# Interface edits in a nanobody designed against UPF0122 protein GX695_05845

Target, UPF0122 protein GX695_05845 from Acholeplasmatales: MNLLQKQQYYINLYDFYGDLLTEKQQIYFKDYYFDDLSLAEIAINHEVSRNAVYDSISKVYKLLENYEKKLGLLDKFQKREKLFAEYKNFNEDKINEIINKLQNIE

Starting nanobody: QVQLVESGGGLVQSGDSLRLSCTASGRITDFDVIGWYRQAPGKRRELVADIYFDGKIYYADSVKGRFTISRDNTKDTVYLQMNSLKPEDTAVYYCNALNLIKGLDYWGKGTQVTVSS

Co-folded model of the target and the binder:
Amino acid sequence: MNLLQKQQYYINLYDFYGDLLTEKQQIYFKDYYFDDLSLAEIAINHEVSRNAVYDSISKVYKLLENYEKKLGLLDKFQKREKLFAEYKNFNEDKINEIINKLQNIE
Amino acid sequence: QVQLVESGGGLVQSGDSLRLSCTASGRITDFDVIGWYRQAPGKRRELVADIYFDGKIYYADSVKGRFTISRDNTKDTVYLQMNSLKPEDTAVYYCNALNLIKGLDYWGKGTQVTVSS
């Protein structure tokens, strides 16, 4: 898995687990991945050292991996979406209706 | 263990150019960020420029327009092209590489750049 694929993987994990992070961890992660800021720009904007930003993002990677190892929410979501896609191929109204209802629960 | 080796430093006159190289013993594509810092005598080490895995680049205000950072993944080397050098650019220049996932931070031993008037 190249760095671009790793980046997308951690963004997907953040979608499930981001609320478990501290407010500062959320801010720096969003600045880096969603707002496309450099570590230096984040540090300047928040009046902290570049190392503080770097340390925070590195800890977030470890936390997200640990949450997924224990809870598997992303893996389970991907398995459900694969099944939904397979059964939508039958193009039956009752099947499509229950798939839509299940997706709205999550 | 990754080693970073800087080269290309030296003594030059004001207005001259130099190109620094930072060669990694491993693959530079394993790092989220590779950059150049410098430390003048009696001063704190400061970021000069860095380049990100996605190609994003940041320059310190003091070097914008004069310095250009680039990378060659096939040679595992990051370059700093320094044009229009000034005596205040005199410093030891260090290469730094970060792997955010593993929390690893590598530094080279530095290369001296001296700019005389």

The site was largely helical. The binder's CDR2 loop stretched from target Leu3 and Leu4 to the segment spanning Tyr32 to Glu41, while CDR3 lay against target Tyr10, Tyr32, Tyr54 and Tyr61. Binder Tyr37 and Asp50 both engaged target Arg50.

All structures were generated by computation, and all binding effects were predicted from them rather than measured. Residues are numbered sequentially along each chain, not by an antibody scheme.

## The tyrosine-rich surface and its borders

In step 1, the F53Y+L100W variant was predicted to bind less avidly than the starting design and was dropped. Binder Trp100 kept leucine's contacts and added target Leu39 and Ile57, but binder Tyr53 touched only target Leu3, losing Leu4 and Gln7. Either the lost packing or the bulk of tryptophan could have been responsible.

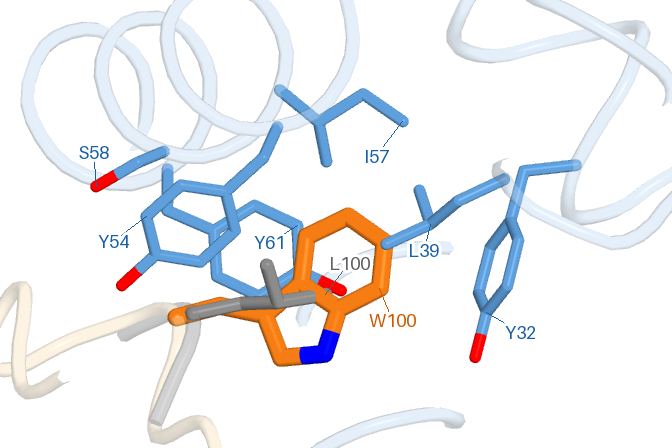
L100W beside target Tyr32, Leu39, Tyr54 and Tyr61, with the old side chain gray, the new one orange and target residues blue. Dashes in these pictures mark polar contacts in a single prediction; the text counts only contacts that most of the models share.

With D50N+G103R in place in step 2, the binder fell far below the starting design in the predictions and could not be placed reliably. Binder Asp50 had formed a salt bridge with target Arg50, which neutral asparagine cannot do. Arginine may also have crowded the spot where the backbone of binder Gly103 had hydrogen-bonded to target Tyr54.

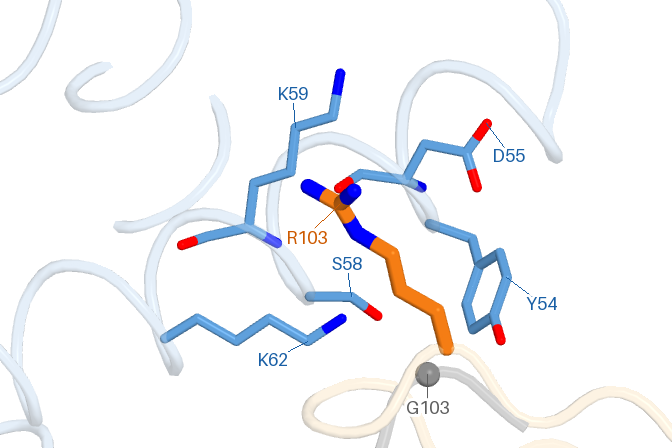
G103R laid onto the earlier design's pose, near target Tyr54, Asp55, Ser58 and Lys62.

According to the model, F31V+L98R+K102L decreased binding in step 3. Binder Arg98 retained leucine's packing against target Tyr54 and gained a hydrogen bond to Asn51, but brought a potentially repulsive positive charge near target Arg50. Binder positions 31 and 102 had little contact before or after.

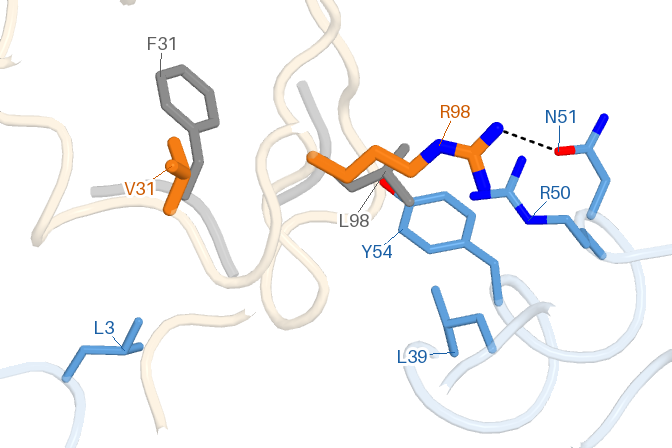
L98R and F31V with target Leu3, Arg50, Asn51 and Tyr54.

The F53Y+D105K variant of step 4, set against the starting design, was a roughly equivalent binder in the predictions and was not adopted. Where aspartate had only grazed target Tyr54, binder Lys105 packed against it, hydrogen-bonded to target Asn51 and paired with the charge of Asp55. Binder Tyr53 lost contact with target Gln7, so a gain and a loss may have cancelled.

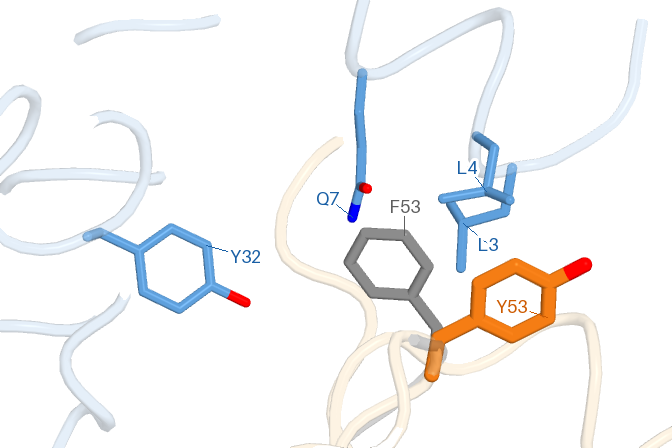
F53Y among target Leu3, Leu4, Gln7 and Tyr32.

In step 5, Y58D+L104M lowered the predicted affinity. Binder Tyr58 had rested on target Ala40 and Glu41, whereas aspartate touched and hydrogen-bonded to target Ser38 instead. A small acid was plausibly a poor substitute for a ring beside a glutamate. Binder Met104 made no persistent contact, though leucine had made little.

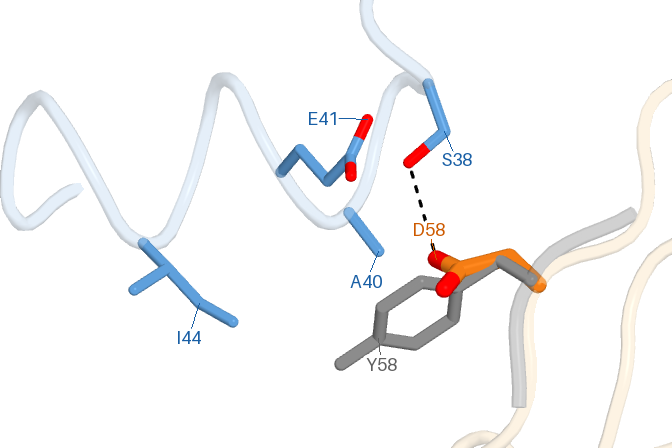
Y58D beside target Ser38, Ala40, Glu41 and Ile44.

As for L98M+I101L in step 6, the binder was expected to hold the target more loosely. Binder Met98 reached target Arg50 as well as Tyr54, while binder Leu101 kept target Tyr10 and Tyr61 but lost Lys6. Both edits preserved hydrophobicity, suggesting that side-chain shape also mattered.

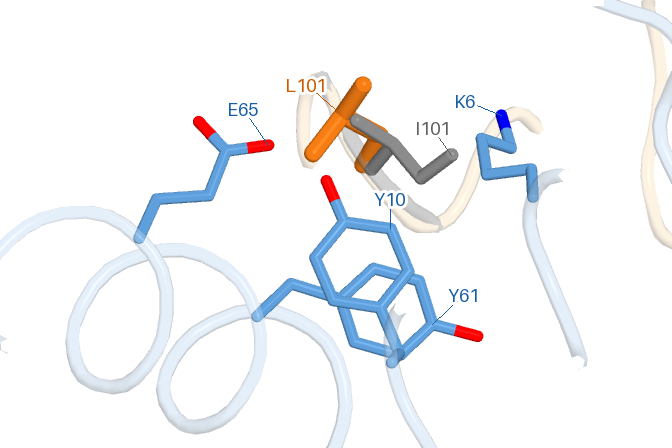
I101L with target Lys6, Tyr10 and Tyr61.

The L100N+D105H variant of step 7 was predicted to bind far less avidly than the starting design, still the best design so far, and its orientation was uncertain. Binder Leu100 had nestled among target Tyr32, Tyr54 and Tyr61, surroundings probably ill suited to a small polar amide. Binder Asp105 had been peripheral, although its edit was not tested alone.

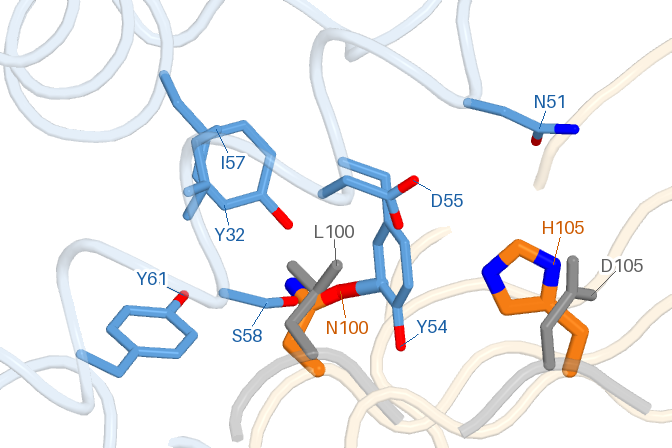
L100N and D105H with target Tyr32, Tyr54, Asp55 and Tyr61.

## Around target Asp36, Leu39 and Tyr54

With T29A+D54N in place in step 8, the binder outperformed the starting design in the predictions, and both edits were carried forward. Binder Asp54 had sat close to the like charge of target Asp36, whereas asparagine hydrogen-bonded to it. Binder Phe53 also gained packing against target Tyr32. Since binder position 29 only brushed target Leu3 either way, relief of charge repulsion was the likelier, though unisolated, explanation.

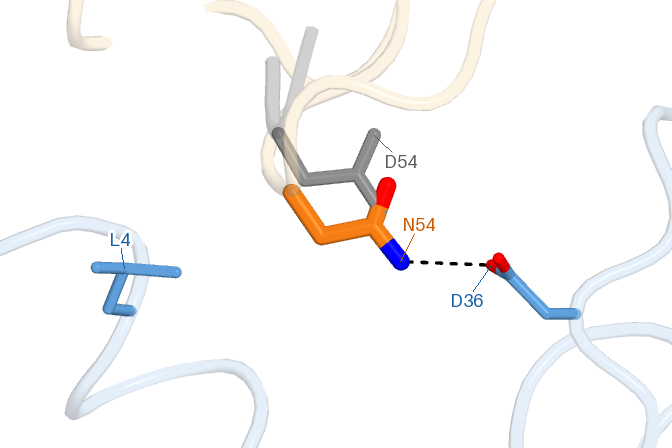
D54N beside target Leu4 and Asp36.

According to the model, D50Y+F53I+G103D greatly decreased binding in step 9 relative to the new best design so far, leaving no dependable pose. The edits removed the acid that paired with target Arg50, the ring lying between target Leu4 and Tyr32, and the glycine beside target Tyr54. Their separate costs could not be resolved.

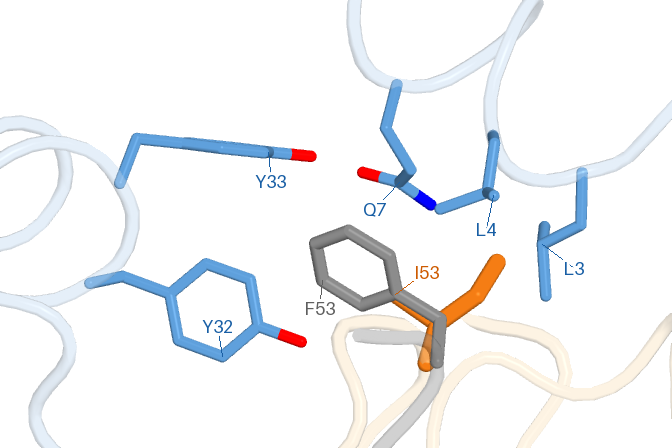
F53I laid onto the earlier design's pose, among target Leu3, Leu4, Gln7, Tyr32 and Tyr33.

The Y52L+L98M+L100M variant of step 10, set against the best design so far, was a far weaker predicted binder with no well-defined placement. Binder Tyr52 had packed against target Tyr32, Ser38 and Leu39 and hydrogen-bonded to the Leu39 backbone. Leucine offered neither ring nor hydroxyl, a plausible cause, although the methionines replacing the leucines on target Tyr54 may have contributed.

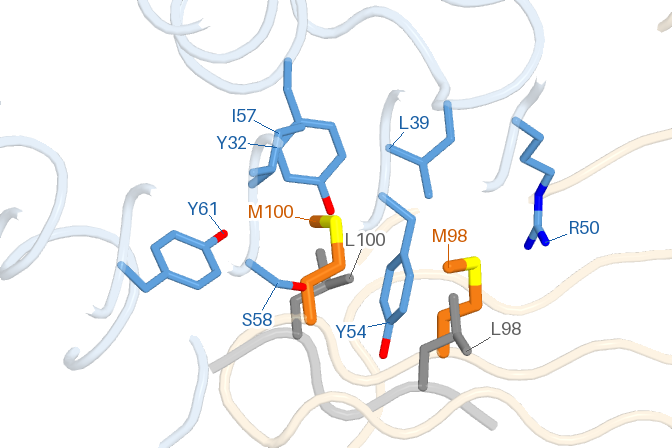
L100M and L98M with target Tyr32, Leu39, Arg50 and Tyr54.

In step 11, L98N+I101T+L104M reduced the computed affinity. The contacts alone did not explain this: binder Asn98 still touched target Tyr54, binder Thr101 still met target Lys6, Tyr10 and Tyr61, and binder Met104 gained a backbone hydrogen bond to Tyr54. The two polar replacements may have buried less hydrophobic surface against the same neighbours.

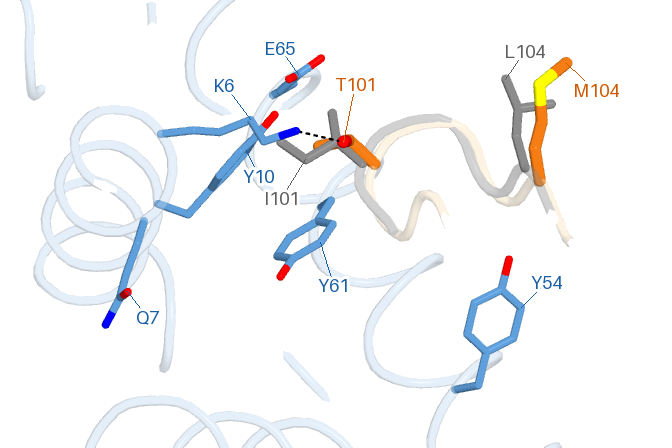
I101T and L104M with target Lys6, Tyr10, Tyr54 and Tyr61.

As for F31Q+Y52F in step 12, binding was expected to be far looser, and no reliable complex emerged. Phenylalanine at binder position 52 kept the ring but lacked the hydroxyl needed for the bond to the target Leu39 backbone. That loss seemed the likelier cause, though binder Phe31, scarcely in contact with target Leu3, might have supported its own loop.

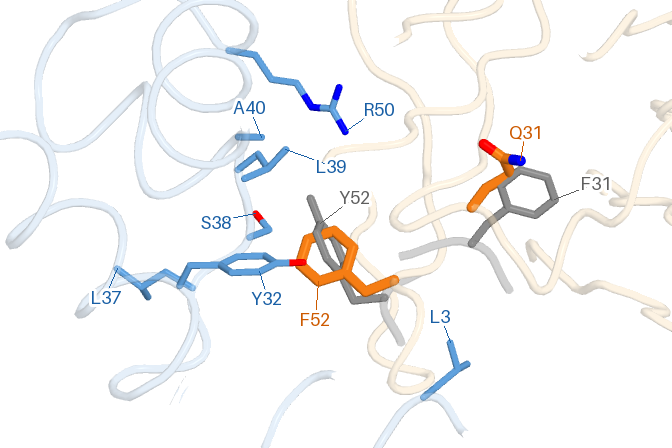
Y52F and F31Q with target Leu3, Tyr32, Ser38 and Leu39.

The D30N+L98F variant of step 13 was predicted to bind far less avidly than the best design so far, and its contacts could not be assigned. Binder Asp30 had only skimmed target Leu3, while binder Leu98 had lain against target Tyr54. A larger, rigid ring may not have fitted in leucine's place.

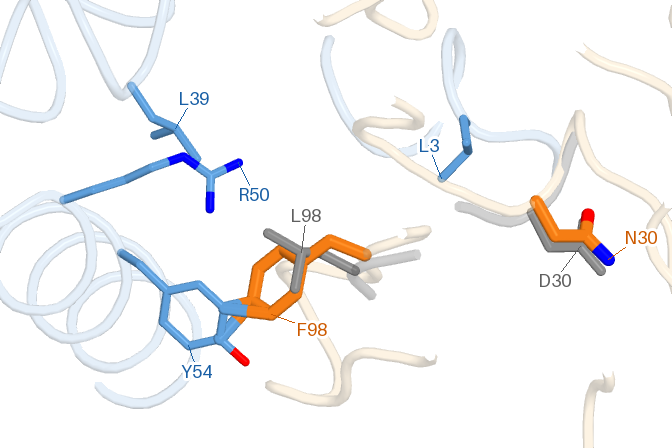
L98F and D30N with target Leu3, Leu39, Arg50 and Tyr54.

## From the Ala40 and Leu3 edges toward target Tyr32

With F31M+Y58G in place in step 14, the binder underperformed the best design so far in the predictions. Glycine at binder position 58 gave up tyrosine's packing against target Ser38, Ala40 and Glu41, probably leaving that patch exposed. Binder position 31 remained marginal.

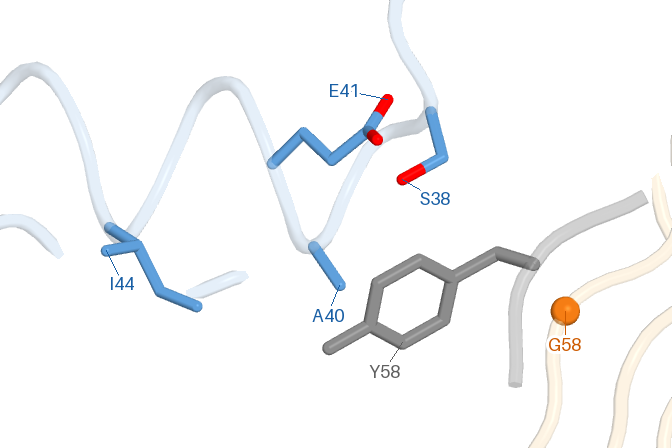
Y58G beside target Ser38, Ala40, Glu41 and Ile44.

According to the model, A29V+F53L+Y58F increased binding in step 15, and this variant became the best design so far. Binder Phe58 covered the same target residues as tyrosine, suggesting that the hydroxyl was dispensable there. Binder Val29 still only grazed target Leu3, and binder Leu53 kept target Leu3 and Leu4 but lost Gln7, Tyr32 and Tyr33. These contacts did not account for the gain.

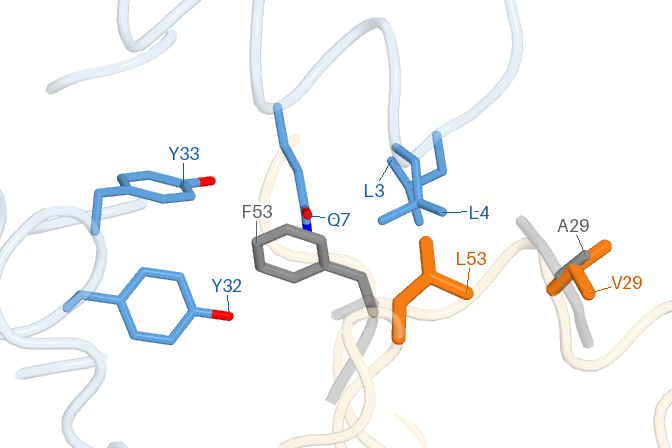
F53L and A29V with target Leu3, Leu4, Gln7, Tyr32 and Tyr33.

The L53F+L100M variant of step 16, set against that design, was a stronger predicted binder and replaced it. The restored binder Phe53 regained target Gln7, Tyr32 and Tyr33 while leaving Leu3. Binder Met100 traded target Tyr61 for Leu39, keeping Tyr32, Tyr54 and its backbone hydrogen bond to Ser58. A broad ring and a flexible hydrophobic chain may together have fitted better around target Tyr32.

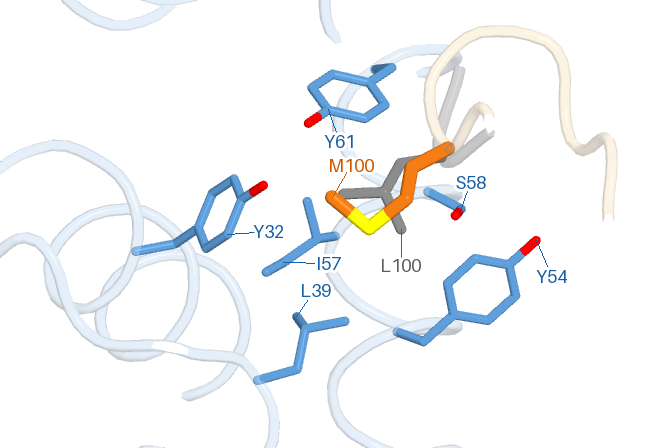
L100M among target Tyr32, Leu39, Tyr54, Ser58 and Tyr61.

In step 17, D30F+D32S+V33W sharply lowered the predicted affinity and left the binder's placement unresolved. Binder Asp32 had touched target Leu3 and hydrogen-bonded to Gln7, which the shorter serine might not reach. Binder positions 30 and 33 had made only glancing contacts, and large rings there may have distorted CDR1 or crowded the interface.

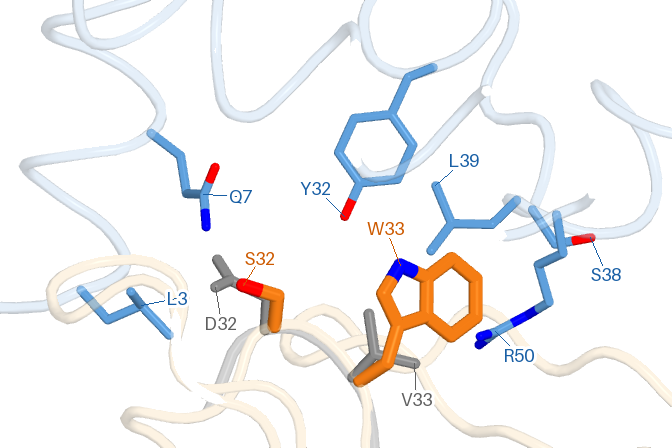
D32S and V33W laid onto the earlier design's pose, near target Leu3, Gln7, Tyr32 and Leu39.

## The whole interface

The best design overall came from step 16 and differed from the start by T29V+D54N+Y58F+L100M. It was predicted to bind far better than the starting design, through a confidently modelled interface.

Final nanobody: QVQLVESGGGLVQSGDSLRLSCTASGRIVDFDVIGWYRQAPGKRRELVADIYFNGKIFYADSVKGRFTISRDNTKDTVYLQMNSLKPEDTAVYYCNALNMIKGLDYWGKGTQVTVSS

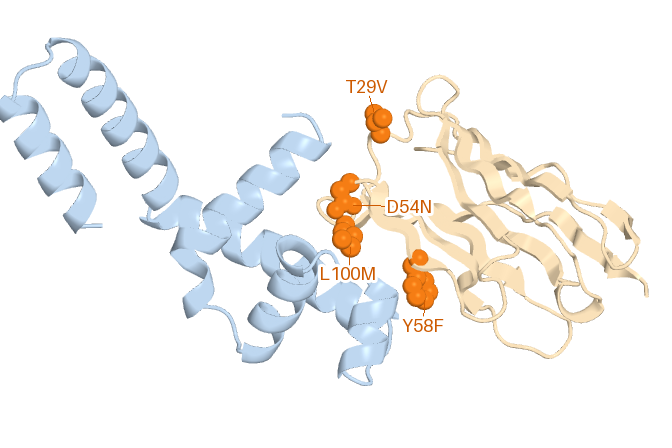
The final complex, with the target pale blue, the binder pale orange and side chains that differ from the start as orange spheres.

Because edits always came in groups, the preferences of single positions remained inferences. The predictions favored a set of polar anchors on the binder: Asp50 and Tyr37 for target Arg50, Tyr52 with its hydroxyl for the target Leu39 backbone, Asp32 for target Gln7, and neutral Asn54 for target Asp36. Binder Lys56 supplied a positive partner for target Glu41 in the final complex.

Around these, they favored hydrophobic side chains of fitting shape. On the binder, that meant a ring at 58 over target Ala40 and Glu41, phenylalanine at 53 (with leucine tolerated), and Leu98, Met100 and Ile101 against the target's tyrosines, with glycine retained at 103. Disfavored variants placed like charges near target Asp36 or Arg50, removed an anchor or the ring at 58, or put polar or bulky aromatic residues into the hydrophobic CDR3 positions. Added contacts alone did not ensure better predicted binding.